Scientist: A tryptophan sits on a strand of our target, an IrrE N-terminal-like domain-containing protein from Nostocaceae, facing a 92-residue minibinder.

The target is: MATVQDSLVIANPLPSGDGYTWTLASRLGEMILEIEAQFGKRDRSWTILGIEFCDTGPQTWFPGDCGHIIIQLGLSAREDLVQALFQLAHESVHLLDPVVYNFGTVLEEGLATHFSLQYIKEFHPHYTTSDPKYAAAARLAAHLLDINPTAIKELRSRGIKIAEISASQLLAVCPKLPKSIVLALVTPFHDWIE

The starting binder is: SDNFSPAEKKYAEAVVEYLEIRLSKDGPSKSEGFIAVFPEGSTREDRKRIVAYLRKKFDELVERFKAEGQLSDEAPDLDEILSNLQEFLNSN

The predicted pose of the binder on its target:
């Protein structure tokens, strides 16, 4: 029978007769519009192929080899709309400046988690991430955005990729940001001890 | 040959490469379902043509991989995969 929750993958006609219900693919389109409005246009040299549920998810796959991206969601998200949307929103931020996934900074993972927490409020107002490292990164990214909501968009407009933003560049657009937070944000996520 | 735009051709060929990986015994870990994210601006008719192309290519790949003894025991059934394909709604 169906191995994926049908409401996540199959669009149904609306009762009005004009349009269809939301799917994960249409939600990704919405997320991309939102992240682009906040952070600038994604790198369209990358082709997004699709979304799959995989035991290696959530992550992006084929990040730099052929210019193709598949978003992988965790297998548990197949039957949990809120989890699927949360994971998809997180991964969508990585579509802005696709890079080798394991070299993401605290800033990039923090932006991704912060966006997903904001996106998911409509569906689950009290949703929280269970991973304290991601939660901490999200709080630091939120602090940056509270000081200058357009900081990332400004830096990216200069050709600077999110994972390559330096401490001096962050301080230039957010001079009030505490130096300890600046140094944390530019740390590779896998190396970071929160 | 199919009358695809450059973006549609790039997309369709990339999905064929993905299918080759998923069908192979040497492929990566188990996957459950594929939800196409069709190229921006594609119409319903464009998407139908892409799906038809992918069905044809999938059948060719399965026959080739069977003949070569390379078909994964856990390979997804294309009808299962394609039953999950969706029309992209542009809301406003």
């Amino acid at each position: 029978m169906a191995t994926v929750q049908d409401s996540l993958v199959i669009a149904n006609p609306l009762p009005s007769g004009d349009g269809y219900t939301w799917t994960l693919a249409s939600r990704l389109g919405e997320m991309i519009l939102e992240i682009e409005a906040q952070f600038g246009k994604r790198d369209r040299s990358w082709t997004i192929l699709g979304i799959e549920f995989c035991d290696t998810g959530p992550q992006t796959w084929f990040p730099g080899d052929c210019g193709h991206i598949i978003i992988q969601l965790g297998l548990s998200a197949r039957e949990d709309l809120v989890q699927a949307l949360f994971q998809l929103a997180h991964e969508s931020v990585h579509l802005l400046d696709p890079v080798v996934y394991n070299f993401g900074t605290v800033l990039e993972e923090g932006l991704a988690t912060h966006f997903s927490l904001q996106y998911i409020k409509e569906f689950h107002p009290h949703y929280t991430t269970s991973d304290p490292k991601y939660a901490a990164a999200a709080r630091l990214a939120a602090h940056l955005l509270d000081i200058n909501p357009t900081a990332i968009k400004e830096l990216r407009s200069r050709g600077i990729k999110i994972a390559e933003i330096s401490a001096s560049q962050l301080l230039a657009v957010c001079p009030k940001l505490p130096k300890s937070i600046v140094l944390a944000l530019v740390t590779p996520f896998h190396d970071w001890i929160e | 040959s199919d009358n695809f735009s450059p973006a549609e051709k790039k997309y369709a060929e990339a999905v064929v490469e993905y299918l080759e990986i998923r069908l192979s015994k040497d492929g990566p870990s188990k996957s459950e379902g594929f939800i196409a994210v069709f190229p921006e601006g594609s119409t319903r008719e464009d998407r139908k043509r892409i799906v038809a192309y992918l069905r044809k290519k999938f059948d060719e790949l399965v026959e080739r991989f069977k003949a070569e003894g390379q078909l994964s025991d856990e390979a997804p059934d294309l009808d299962e995969i394609l039953s999950n394909l969706q029309e992209f709604l542009n809301s406003n």

Colleague: Every structure and outcome here is computed, and none comes from a binding experiment. Each mutation is made in the binder and judged against the parent, the best design so far.

Scientist: Binder Glu40 forms a salt bridge from its loop to target Arg44. What does E40K do?

Colleague: The modelled interaction gets weaker, so Glu40 stays. Lysine finds no lasting partner, probably because its positive charge is a poor match for arginine.

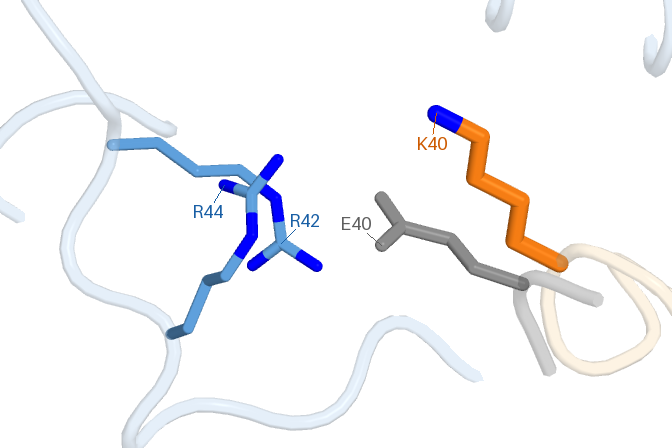
E40K near target Arg42 and Arg44, with the old side chain gray, the new one orange and target residues blue. These views use one predicted model apiece and draw its polar contacts as dashes; a bond that most other predictions lack is treated as absent in the text.

Scientist: And L89T? Leu89, in the binder's third helix, has no regular contact with the target.

Colleague: It is predicted to be harmless, and threonine is equally uninvolved. Variants that only tie are not carried forward.

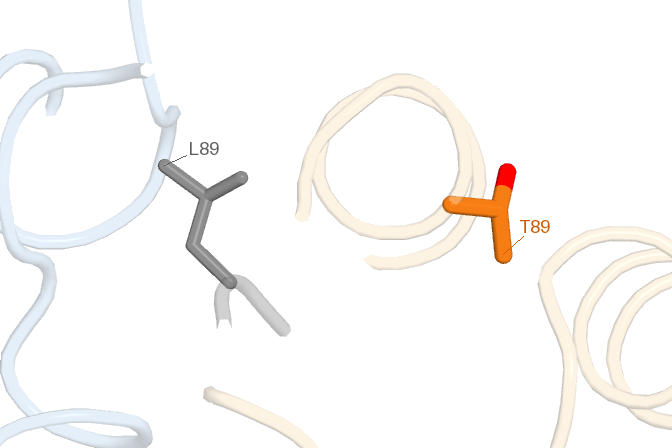
L89T, with the old binder overlaid on the new pose and no target residue close enough to draw.

Scientist: K10L removes a first-helix lysine that hydrogen-bonds to target Thr47.

Colleague: Predicted affinity hardly moves. Leucine only grazes target Thr47 and His68, so that hydrogen bond seems dispensable.

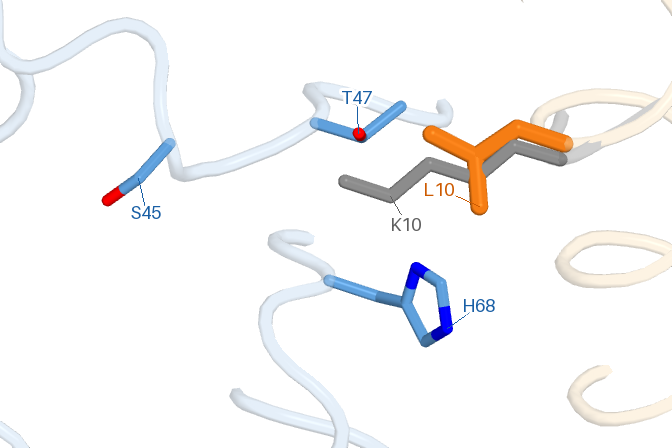
K10L beside target Ser45, Thr47 and His68.

Scientist: What about L89Y, a larger side chain in place of the unengaged Leu89?

Colleague: The variant matches the parent in silico. Tyrosine makes no persistent contact either, suggesting that this position contributes little to the interface.

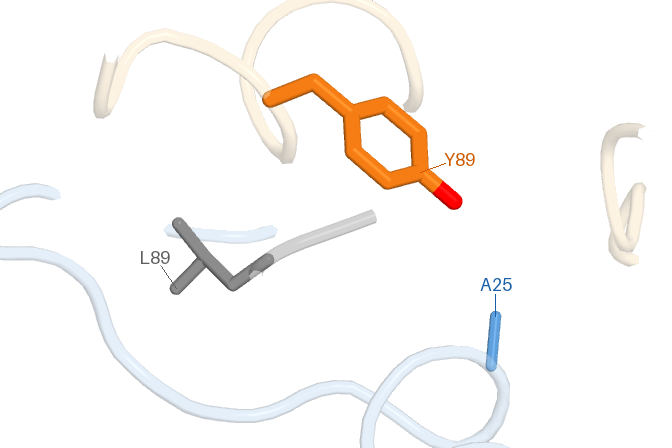
L89Y near target Ala25, with the old binder overlaid on the new pose.

Scientist: Arg22, in the binder's first helix, pairs with target Glu52 and rests against Trp61, that tryptophan. How does R22Y fare?

Colleague: It is expected to reduce affinity sharply, so Arg22 remains. Tyrosine holds neither partner. Arginine probably fits because it offers both a positive charge for the carboxylate and a flat group for the ring.

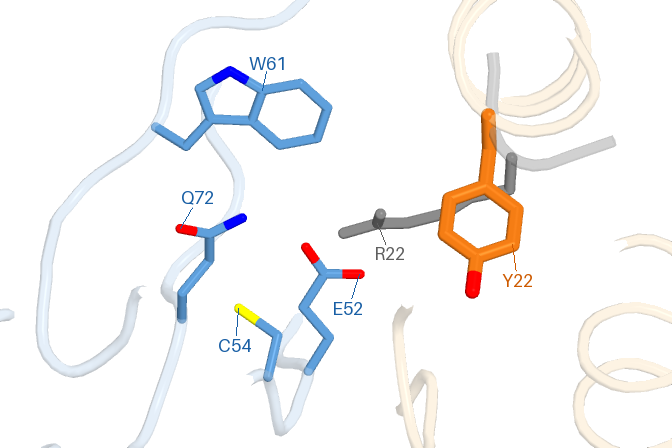
R22Y with target Glu52, Cys54, Trp61 and Gln72.

Scientist: On the same helix, Tyr11 lies against target Leu49 and hydrogen-bonds to its backbone. What of Y11W?

Colleague: The modelled interaction holds steady. Tryptophan still covers Leu49 but bonds to the backbone of target Ile48, while binder Val15 also meets Leu49. Either aromatic hydrogen-bond donor appears to serve.

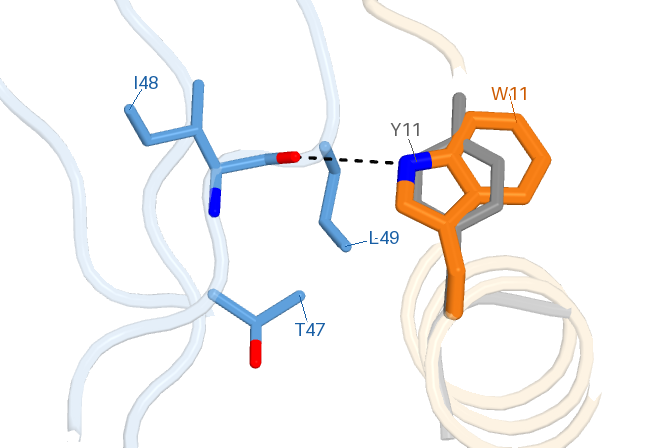
Y11W beside target Thr47, Ile48 and Leu49.

Scientist: N84W replaces a third-helix asparagine that just brushes target Val9.

Colleague: That is predicted to be neutral. Tryptophan settles against Val9, and binder Val15 and Glu87 reach target Leu49 and Ile10, respectively. The added contacts bring no evident benefit.

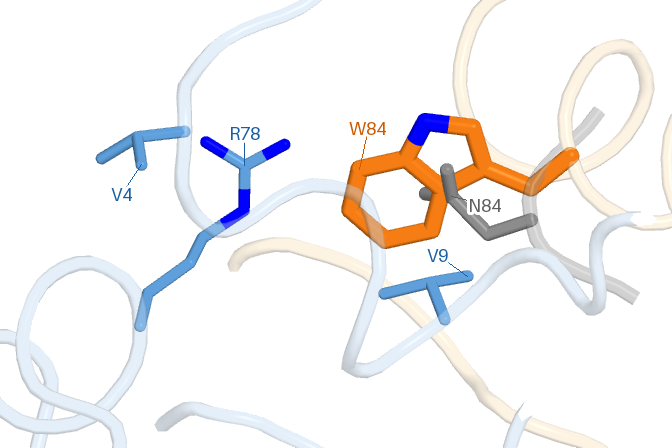
N84W with target Val4, Val9 and Arg78.

Scientist: Further along that helix, Phe88 has no stable target partner. Does F88L matter?

Colleague: Expected affinity is about the same. Leucine has no partner either, so the ring seems unnecessary in this parent.

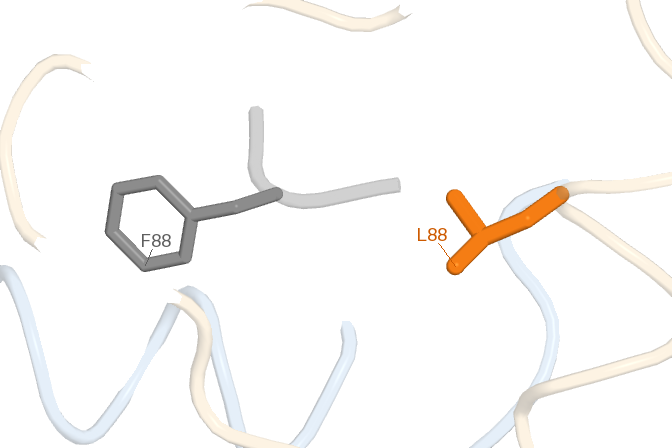
F88L, with the old binder overlaid on the new pose and no target residue within drawing range.

Scientist: A14S alters a first-helix alanine tucked against target Leu49 and His68.

Colleague: It ties with the parent in silico. Serine keeps both contacts and hydrogen-bonds to His68, which may merely repay the cost of taking its hydroxyl out of water.

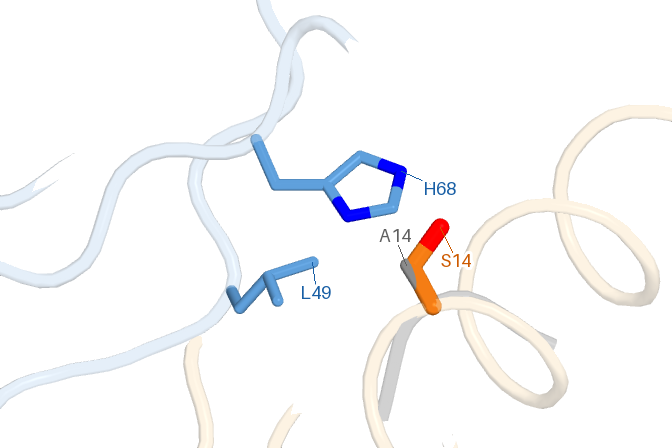
A14S beside target Leu49 and His68.

Scientist: Binder loop residue Ile35 nestles among target Val9, Leu24 and Ile51, pairing backbones with Ile51. What happens with I35V?

Colleague: The trim is predicted to be harmless. Valine retains only the Val9 contact and the backbone bond, which apparently suffice.

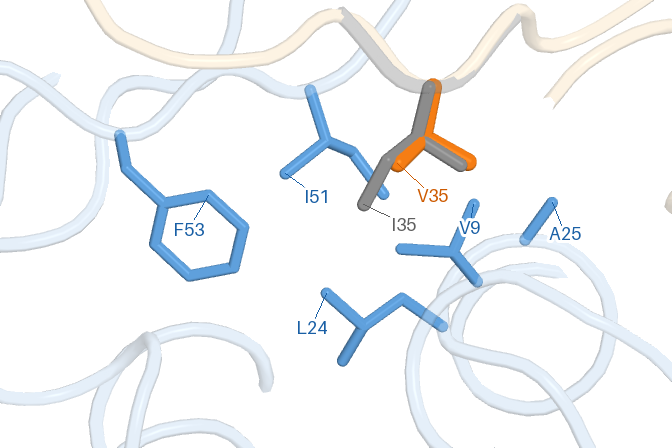
I35V among target Val9, Leu24, Ala25, Ile51 and Phe53.

Scientist: Tyr18, in the binder's first helix, hydrogen-bonds to target Glu52 and presses against it, Trp61 and Ile70. And Y18E?

Colleague: The modelled interaction gets far weaker, and Tyr18 is kept. The binder can no longer be placed reliably, so its new contacts are unknown. Losing the ring and putting a negative charge beside Glu52 are both plausible causes.

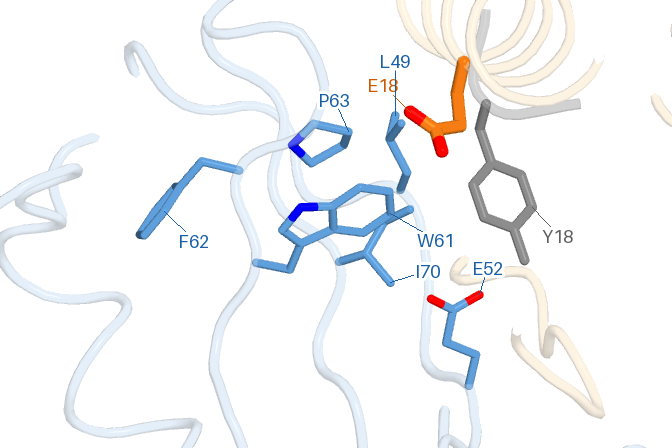
Y18E with target residues including Glu52, Trp61 and Ile70.

Scientist: I21L reshapes a first-helix isoleucine that leans on target Trp61.

Colleague: Computed affinity is essentially unchanged. Leucine touches Trp61 and also target Pro63, and either hydrophobic shape seems adequate.

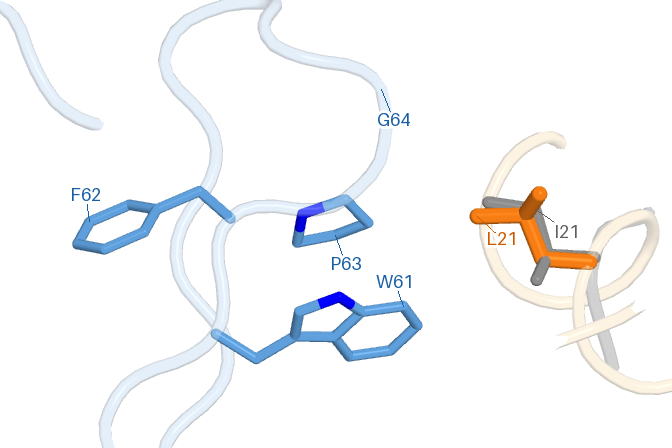
I21L near target Trp61, Phe62, Pro63 and Gly64.

Scientist: Binder loop residue Glu32 pairs backbones with target Phe53, contacts Leu75 and Arg78, and forms a salt bridge with that arginine. What does E32L do?

Colleague: It performs like the parent in silico. Leucine gives up the salt bridge but preserves the rest, so backbone pairing and packing probably matter more than charge here.

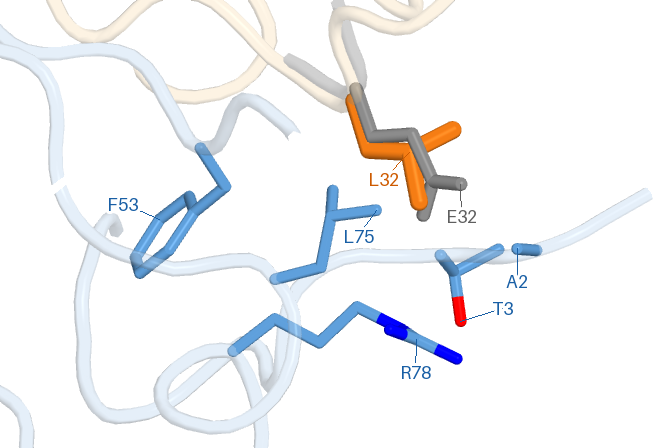
E32L with target residues including Phe53, Leu75 and Arg78.

Scientist: In the same loop, Ala36 skims target Ala25, Leu49 and Gly50. How about A36P?

Colleague: It is predicted to be helpful, and this variant becomes the parent. Proline skims the same residues, while binder Val15 gains contact with target Leu49, and binder Phe88 with target Tyr20. Proline may stiffen the loop between binder Ile35 and Val37, which both bond to the target's backbone.

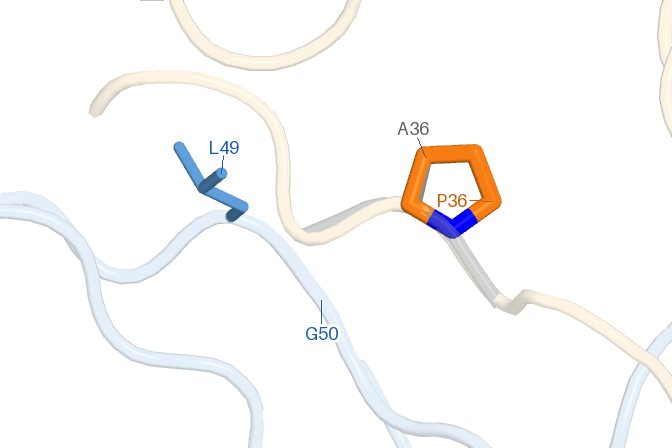
A36P beside target Leu49 and Gly50.

Scientist: G27R replaces a binder loop glycine that has no sustained target contact.

Colleague: That is expected to enhance affinity greatly, so it joins A36P in the parent. Yet arginine has no sustained contact either. The backbone of binder Lys30 now bonds to target Asp55, while binder Ser29 releases Asp55 and binder Pro28 leaves target Trp61. The loop seems to rearrange, but these contacts don't explain so large a gain.

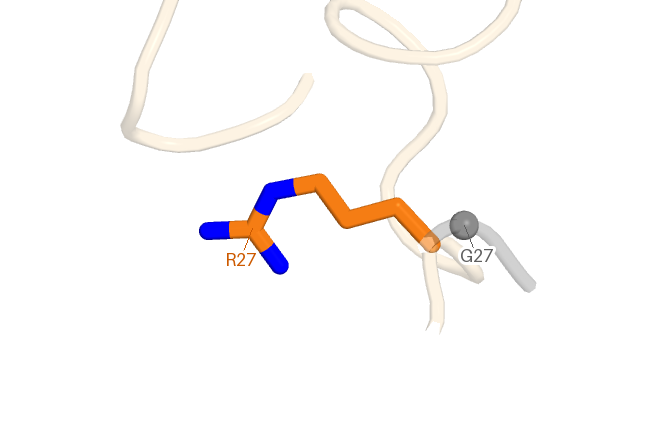
G27R, with no target residue near enough to draw.

Scientist: Asp77, in the binder's third helix, also lacks a regular target partner. What does D77Q give?

Colleague: The variant outperforms the parent in silico and replaces it. Glutamine only brushes target Arg78. Elsewhere, binder Arg27 and Glu40 gain salt bridges to target Glu52 and Arg42, respectively, while binder Arg22 comes off target Trp61 and binder Phe88 off target Ile10. The benefit may be indirect.

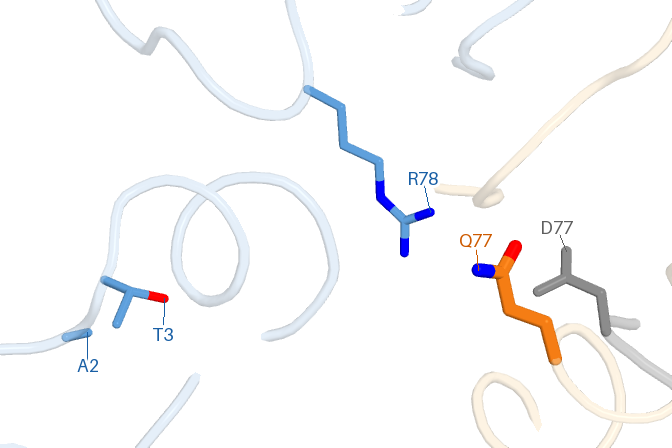
D77Q near target Ala2, Thr3 and Arg78.

Scientist: P36W swaps the loop proline, which lightly touches target Ala25, Leu49 and Gly50.

Colleague: It underperforms badly in silico, so Pro36 stays. Tryptophan merely grazes target Ser7, Val9, Ala25 and Leu49, and the binder shifts. Its Lys10 reaches the backbone of target Ser45 and its Phe34 meets target Ile70. However, its Tyr11 loses the bond to target Leu49, and its Arg27 and Ser31 let go of target Glu52. A spot that accepts alanine and proline probably lacks room for such bulk.

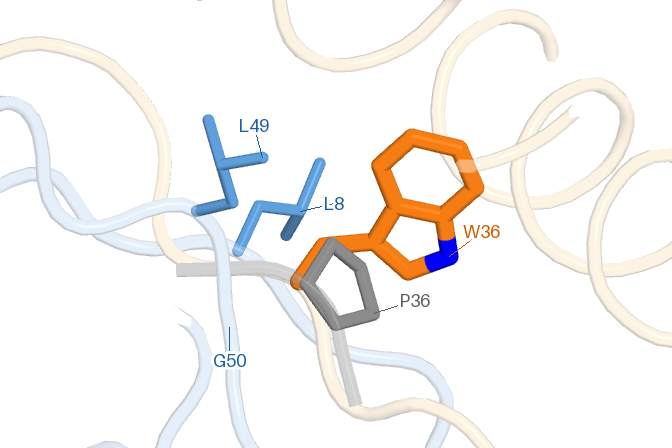
P36W with target Leu8, Leu49 and Gly50.

Scientist: And I21L in the present parent, where binder Ile21 still rests on target Trp61?

Colleague: The modelled interaction is about as strong as before, and Ile21 remains. Leucine again touches target Trp61 and Pro63, suggesting the same tolerance in both backgrounds.

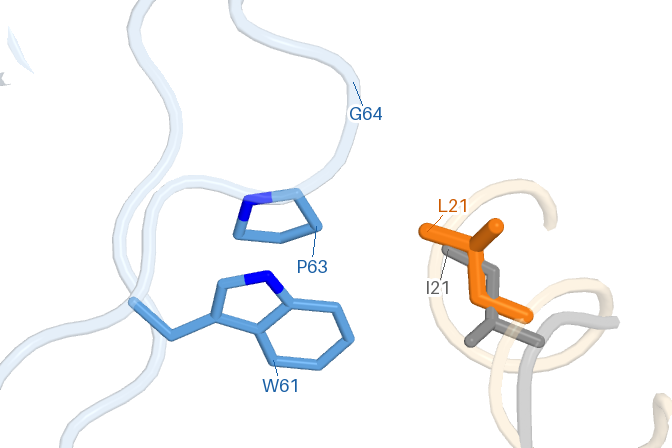
I21L beside target Trp61, Pro63 and Gly64.

Scientist: Which design comes out best overall?

Colleague: The one carrying A36P, G27R and D77Q. It far outperforms the start in silico, and its interface is predicted with confidence.

Its sequence is: SDNFSPAEKKYAEAVVEYLEIRLSKDRPSKSEGFIPVFPEGSTREDRKRIVAYLRKKFDELVERFKAEGQLSDEAPQLDEILSNLQEFLNSN

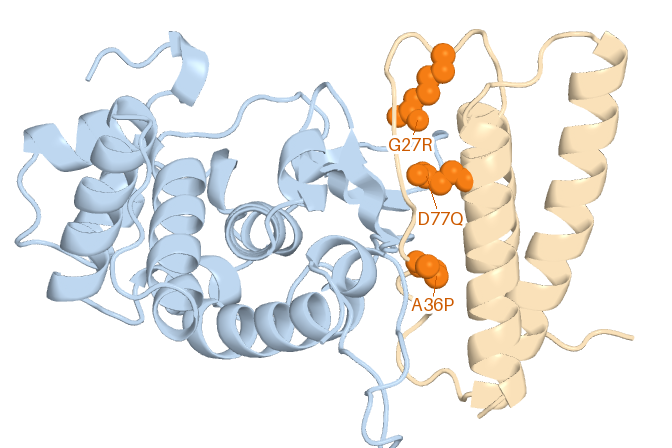
The final complex, with the target pale blue, the binder pale orange and side chains that differ from the start as orange spheres.

Scientist: So what does this target want from a binder?

Colleague: The predictions favor surrounding target Glu52 and Trp61 with a hydrogen-bonding aromatic at binder position 18, arginines at 22 and 27, and isoleucine or leucine at 21. Near target Leu49, they accept an aromatic donor at binder position 11 and a small residue at 14.

They also favor a binder loop that pairs backbones with the target through positions 32, 35 and 37, with branched hydrophobic side chains at the latter two and proline at 36. Glutamate at 40 suits target Arg42 and Arg44. In the binder's third helix, glutamine is preferred to aspartate at 77, while 84, 88 and 89 tolerate the mutations tried in the starting design. The predictions argue against an acid at 18, tyrosine at 22, a bulky ring at 36 and a positive charge at 40.